Side-chain swaps in a minibinder against an ATP-binding sugar transporter

Target, an ATP-binding sugar transporter: MPLPLKKAVDSLFNRCGTIGNYQGRGVLFLLIEPDEVVGVGFVKAHTDTHFMKIRMSDAPDLAVGDTIETDAVTYRVHKEPVKDIHNLVWSVDVLCN

Starting binder: HRRIVIRYRDADGEEREIVVDDVDELLDALIRILREFKVKGYRSGAFIYDILARLAEKEDEGGEVRVYLKDKDVTLVLYFVDD

Backbone model:
Amino acid sequence: MPLPLKKAVDSLFNRCGTIGNYQGRGVLFLLIEPDEVVGVGFVKAHTDTHFMKIRMSDAPDLAVGDTIETDAVTYRVHKEPVKDIHNLVWSVDVLCN
Amino acid sequence: HRRIVIRYRDADGEEREIVVDDVDELLDALIRILREFKVKGYRSGAFIYDILARLAEKEDEGGEVRVYLKDKDVTLVLYFVDD
């Protein structure tokens, strides 16, 4: 019996996602905390570069240079977004402005 | 029907096993476990996403998803069981 992965992803984004403005629309995204990833967080990794996940259905044409804006921070897509193997989620390197 | 088991050693060193029947229970359990260990940073959501993606891969092949949180010295083990 297959895991209903799309339902799980949608529920996860609803529970844990942060809302941002993408091209005038609200979209949910997930951030990965640098100190969770490696010891890089001990050195200063959270000054500019973050990683985020965005559902492909929310931003099908996501590209380098696009922005996701919040009240506190504007994130800019730094490198080409990478699709997950399930074609549900973009993995994105972003820079904080 | 198929269930998911989550095994981990809690902060007191006790082995714990949680059995969940659906996606919502799975997410509730994972969020609570990460909060129990004070997983800091911005969001635990991306971490949980990686678990979900790995579980989807293991569903047909069998086997376990093992996730180690080095700074917390916690390993989570997740796998499917059939009734």
């Amino acid at each position: 019996m297959p895991l209903p992965l799309k339902k799980a992803v949608d529920s996860l984004f609803n529970r844990c996602g942060t809302i941002g403005n993408y091209q005038g629309r609200g979209v949910l995204f997930l951030l990965i905390e640098p100190d969770e990833v490696v010891g890089v967080g001990f050195v200063k990794a959270h000054t500019d570069t973050h990683f985020m996940k965005i559902r492909m259905s929310d931003a099908p044409d996501l590209a380098v240079g696009d922005t996701i804006e919040t009240d506190a921070v504007t994130y800019r897509v730094h490198k080409e977004p990478v699709k997950d193997i399930h074609n549900l989620v973009w993995s994105v390197d972003v820079l904080c402005n | 029907h198929r269930r998911i088991v989550i095994r981990y050693r809690d902060a007191d060193g006790e082995e714990r096993e949680i059995v969940v029947d659906d996606v919502d229970e799975l997410l509730d359990a994972l969020i609570r476990i990460l909060r129990e260990f004070k997983v800091k940073g911005y969001r635990s959501g991306a971490f949980i996403y990686d678990i979900l993606a790995r579980l989807a891969e293991k569903e047909d092949e069998g086997g376990e998803v093992r996730v180690y949180l080095k700074d917390k010295d916690v390993t989570l083990v997740l796998y499917f069981v059939d009734d």

All structures were computed, and every effect on binding reflects a prediction model's view of the interface, not a measurement.

1. E59D with F80H left predicted binding about the same, so the starting design remained the parent. On binder helix 2, the shorter aspartate still lay against target P2 and L3 and kept the hydrogen bond to the L3 backbone. On strand 4, histidine only grazed target L3, as phenylalanine had. The preserved contacts probably explain the flat result.

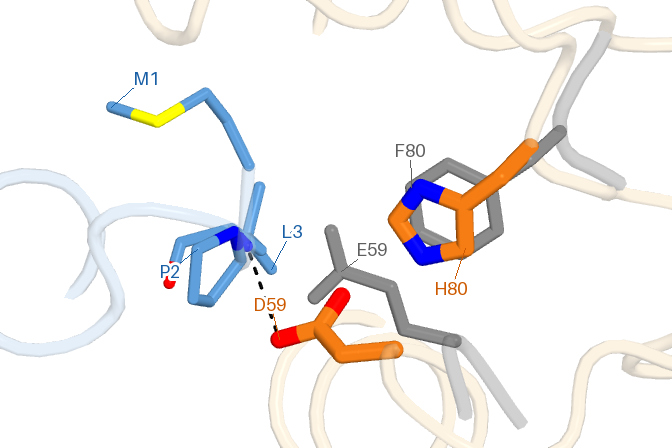
Binder swaps E59D and F80H, with old side chains in gray, new ones in orange, and target M1, P2 and L3 in blue. Only one of the repeated predictions is pictured each time, with dashes for its possible hydrogen bonds; some don't hold up in repeat predictions, and the text doesn't count them.

2. Y42H with A46P, both in helix 2, outperformed the parent in silico, and the pair was carried forward. Alanine had touched target I32 and K53, whereas proline rested against L30 and I32, plausibly a good match for its nonpolar ring. Histidine kept tyrosine's faint contact with target E33 but not the one with L31. Binder Y49 also traded target V9 for L12. Neither swap was tried alone, so the credit could not be divided.

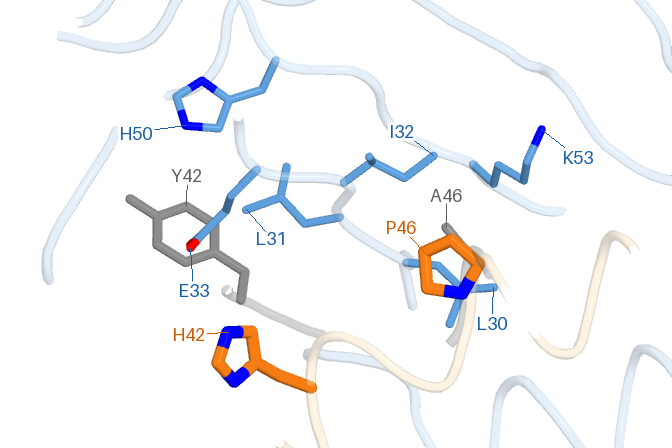
Binder swaps A46P and Y42H beside target L30, L31, I32, E33 and K53.

3. The R43T, Y49M mutant was predicted to bind more weakly and was dropped. From helix 2, Y49 had contacted target L12, K53, D84 and V89, with a hydrogen bond to D84. Methionine added target F13 and I85 but lost D84, suggesting that extra nonpolar contact could not replace the ring and its hydroxyl. Binder position 43 stayed peripheral, brushing target E36 instead of E33 and D35, though losing a positive charge near those acids may also have mattered.

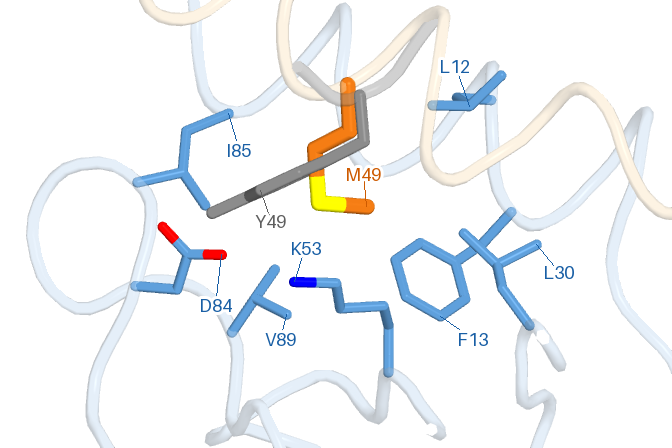
Binder swap Y49M among target L12, F13, K53, D84, I85 and V89.

4. For D21R with L27A, the predicted effect was negative, and the parent stood. L27, on binder helix 1, had sat against target S11, L12 and R15, while alanine hardly reached S11 and R15 and missed L12. In a binder loop, arginine lost the marginal contact D21 had made with target M1. The loss of leucine's nonpolar bulk against the target helix seemed the likelier cause.

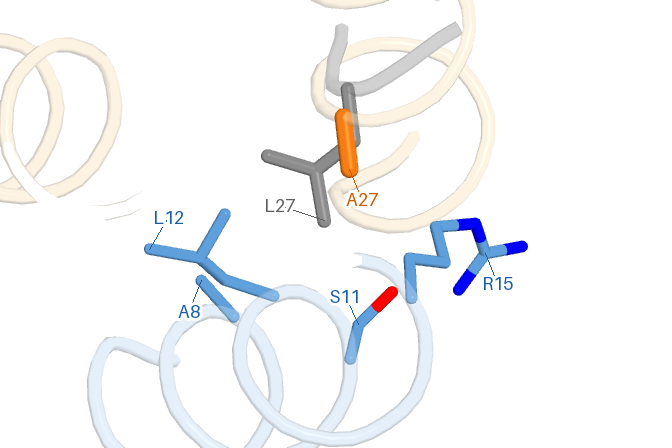
Binder swap L27A facing target A8, S11, L12 and R15.

5. A56R with E57R made no real difference to predicted binding and was not kept. On helix 2, R56 retained alanine's contact with target L5 and extended to H86, while R57 gave up glutamate's contact with target I85. Either the gain and loss offset each other, or this stretch of the binder was fairly indifferent to size and charge.

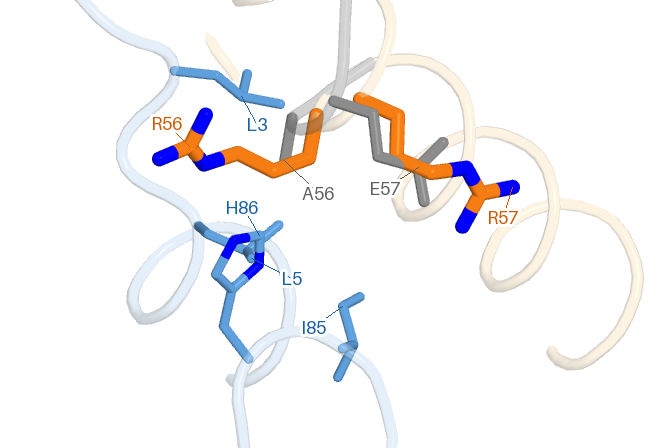
Binder swaps A56R and E57R near target L3, L5, I85 and H86.

6. With I4E and G45S, predicted binding was much weaker, and both were rejected. Glycine in helix 2 had only skimmed target L12, C16 and L30, and serine met C16 and L30 more fully. Binder D50 gained a salt bridge to target K53, but binder Y49 and L52 both lost target L12. Serine may have nudged the helix out of place. Alternatively, although position 4 stayed in light contact with target L3, replacing a hydrophobic residue in strand 1 with a charge may have disturbed the binder's fold.

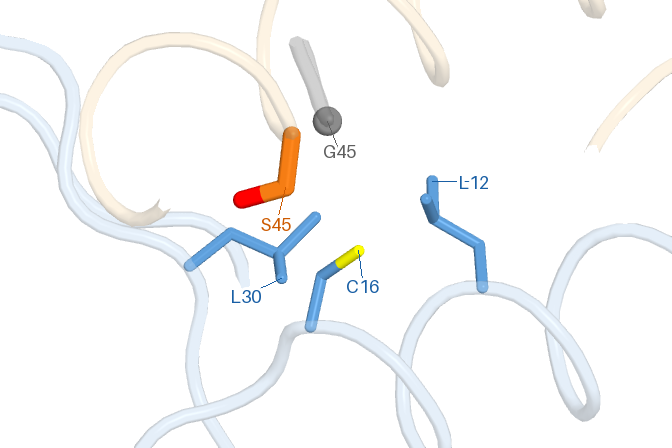
Binder swap G45S next to target L12, C16 and L30.

7. L52H with E59F underperformed in silico by a wide margin and was discarded. L52, on helix 2, had covered target A8 and L12, but histidine held only A8, and its polar ring probably suited that nonpolar patch poorly. Phenylalanine lay against target M1 and P2 without glutamate's hydrogen bond to the L3 backbone. Binder D24 also switched its salt bridge from target R15 to K7, hinting at a shifted pose.

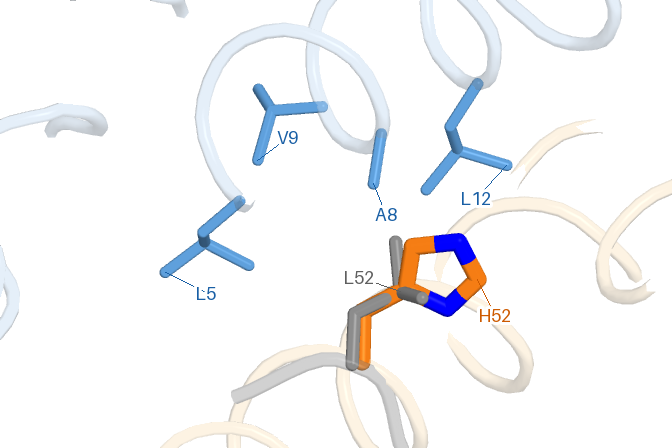
Binder swap L52H with target L5, A8, V9 and L12.

8. The L27M, L52W mutant was predicted to bind far more weakly, so both leucines stayed. Methionine kept target L12 and R15 and exchanged S11 for A8. Tryptophan spread over target L3, L5, A8 and V9 but left L12, and binder Y49 lost its packing against target D84. Both replacements were hydrophobic, which suggested that shape mattered here as well as greasiness.

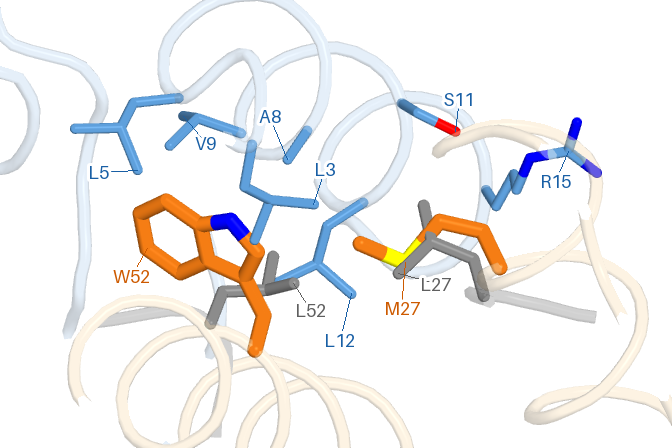
Binder swaps L52W and L27M alongside target L3, L5, A8, V9, L12 and R15.

9. L27T with Y49D had a strongly negative predicted effect and was set aside. Threonine retained only target L12 from leucine's former partners. Aspartate formed a salt bridge with target K53 and still touched L12, but no longer reached D84 or V89. The new ion pair apparently could not make up for putting smaller, more polar side chains at both positions.

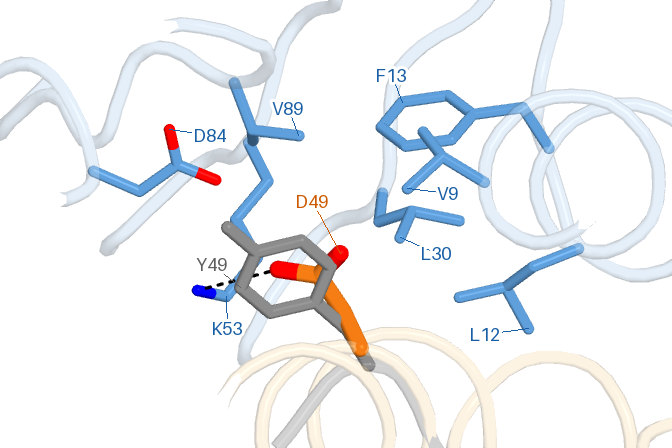
Binder swap Y49D amid target L12, K53, D84 and V89.

10. V23I with L52N made predicted binding much weaker, and the parent was retained. On helix 1, isoleucine added target L3 and K7 to valine's contacts with P4 and A8. Asparagine lost target L12 and made only glancing contact with L3, L5 and A8, while binder D24 again moved from target R15 to K7. A polar amide facing a nonpolar surface was a plausible cause, though the larger residue at 23 could have contributed.

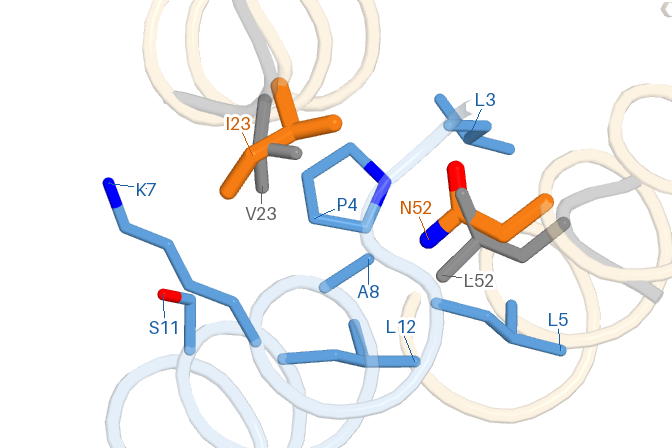
Binder swaps V23I and L52N near target L3, P4, L5, K7, A8 and L12.

11. D24E with E59G performed on a par with the parent in silico and was not adopted. Glutamate on helix 1 preserved the hydrogen bond to target S11 and the salt bridge to R15, adding a backbone hydrogen bond with R15. Glycine lost the contacts with target P2 and L3. Unless E24 masked a cost, binder E59 was dispensable, which would point toward L52H as the main problem in mutant 7.

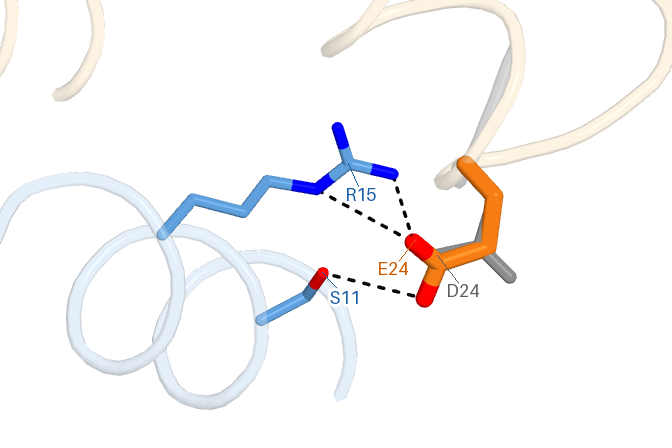
Binder swap D24E beside target S11 and R15.

12. For Y49E with L55S, the predicted effect was large and negative, and neither was kept. Glutamate still touched target L12, K53 and V89 and formed a salt bridge with K53. However, it put a negative charge near target D84, where tyrosine had offered a hydrogen bond, so repulsion probably played a part. On the same binder helix, position 55 remained at the fringe of target L3, so its contacts revealed little.

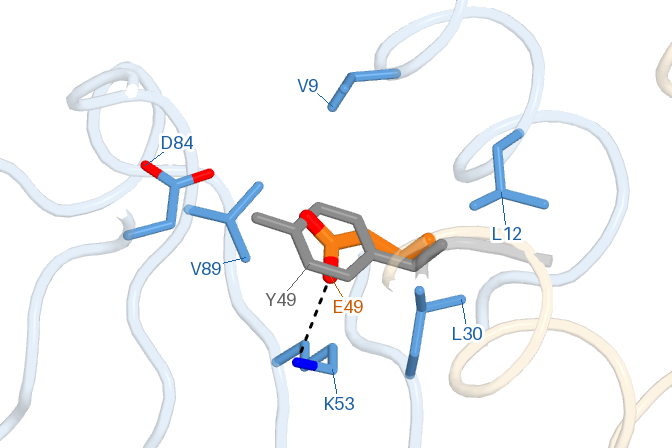
Binder swap Y49E among target L12, K53, D84 and V89.

13. V23L with E59K underperformed the parent in silico and went no further. Leucine contacted target K7 and A8 in place of P4 and A8, and binder L27 lost target L12. Lysine barely reached target L3 and lacked the backbone hydrogen bond. Since glycine had been tolerated at 59, leucine may have displaced helix 1, although lysine's positive charge could not be ruled out.

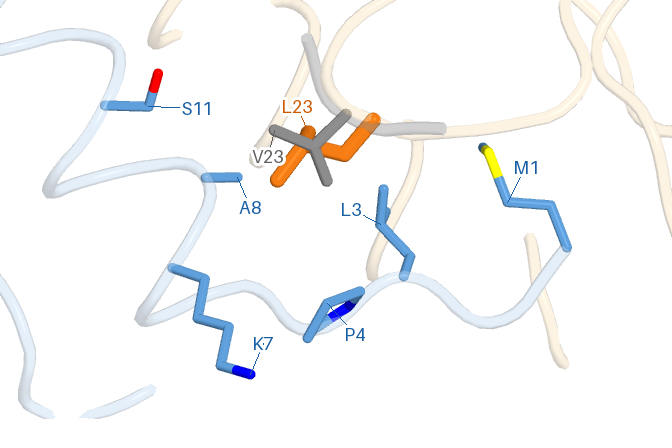
Binder swap V23L facing target P4, K7, A8 and S11.

14. Predicted binding was far weaker with D28W and P46K, and the parent was unchanged. On helix 1, tryptophan lay against target R15 but could not replace aspartate's salt bridge. Binder D24 lost its own bridge to that arginine, and binder L27 and I31 lost their packing against it. Lysine at 46 kept target I32 but not L30. Both the disruption around target R15 and a charge on a nonpolar patch may have hurt.

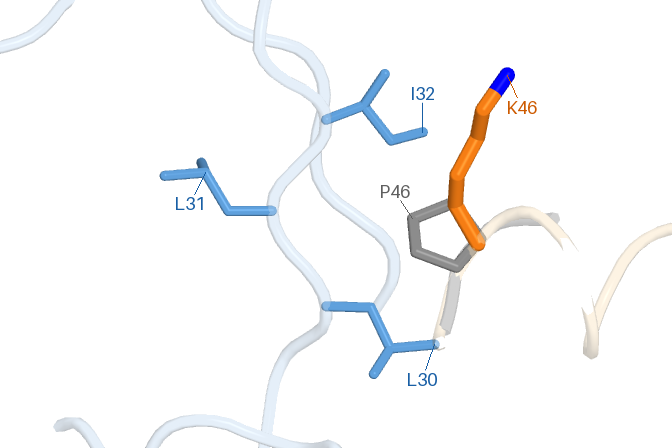
Binder swap P46K next to target L30, L31 and I32.

15. The R2M, T75D mutant was predicted to bind more tightly and became the parent. In a loop at the binder's N-terminus, arginine had scarcely met target M1, whereas methionine settled against target L3, a reasonable partner for a flexible nonpolar chain. Position 75 on strand 4 had no consistent target contact before or after. That made R2M the easier explanation, without excluding an indirect effect of T75D.

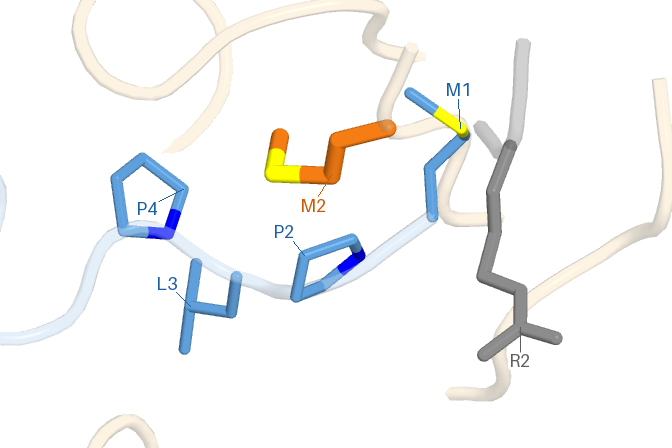
Binder swap R2M near target M1, P2, L3 and P4, with the old binder laid onto the new pose.

16. M2W with V23M greatly underperformed the new parent in silico and was rejected. Tryptophan added target P4 to the L3 contact, and M23 added target L3 to P4 and A8. Meanwhile, binder L27 and L52 both lost target L12, and binder E57 lost target I85. Extra bulk around the target's N-terminus may have levered the helices away from more valuable contacts.

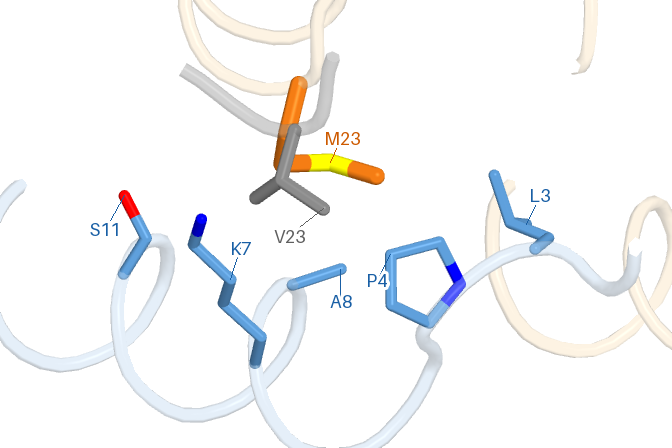
Binder swap V23M with target L3, P4, K7, A8 and S11.

17. A53S with Y68K had a positive predicted effect, and both were kept. Alanine on helix 2 had only brushed H86 in a target loop, while serine engaged it through both backbone and side-chain hydrogen bonds. Neither tyrosine nor lysine at 68, on strand 3, made lasting contact with the target. A small hydroxyl pairing with histidine was the likely source of the gain, though the swaps were not separated.

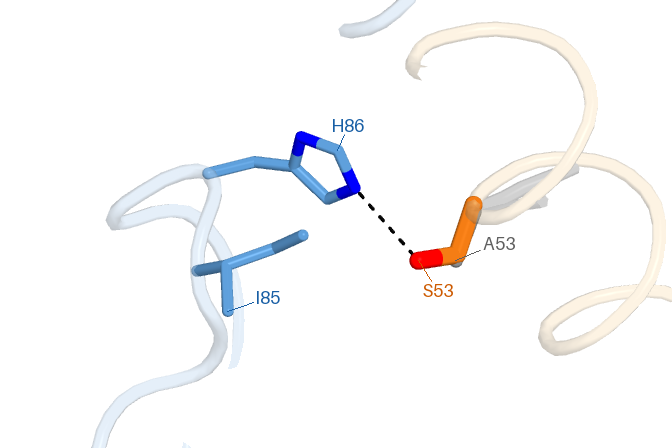
Binder swap A53S beside target I85 and H86.

Mutant 17 was the best design overall. It carried R2M, Y42H, A46P, A53S, Y68K and T75D, had a confidently modelled interface, and was predicted to bind far more tightly than the starting binder.

Final binder: HMRIVIRYRDADGEEREIVVDDVDELLDALIRILREFKVKGHRSGPFIYDILSRLAEKEDEGGEVRVKLKDKDVDLVLYFVDD

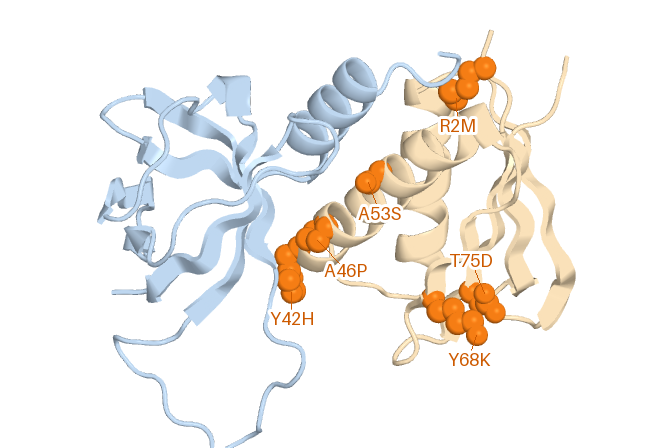
The whole final complex, with the target in pale blue, the binder in pale orange, and side chains that differ from the start as orange spheres.

Because swaps came in pairs, what this target wants at any one position remains an inference. The predictions favored medium-sized aliphatic side chains against the target helix bearing A8 and L12: leucine at binder positions 27 and 52, and valine at 23. Binder I31 and I48 also lined that helix but were never varied. Acids at binder 24 and 28 paired with target R15, and either aspartate or glutamate served at 24. Tyrosine was preferred at binder 49, where it lay against target K53 and V89 and hydrogen bonded to D84.

Around that core, the predictions favored binder M2 against target L3, binder P46 against target L30 and I32, and binder S53 bonding to target H86. Binder H42 also hydrogen bonded to target E33 in the final model. Binder positions 56, 57, 59 and 80 each tolerated some change.

The binder changes to avoid, going by the mutants with weaker predicted binding, were polar or oversized residues at 52, smaller residues or methionine at 27, acids or methionine at 49, and larger residues at 23. Tryptophan at 2 or 28, lysine at 46 and the I4E, G45S pair also appeared in disfavored designs. Reaching more of the target did not help in silico when it came at the expense of the binder leucines' fit against target L12.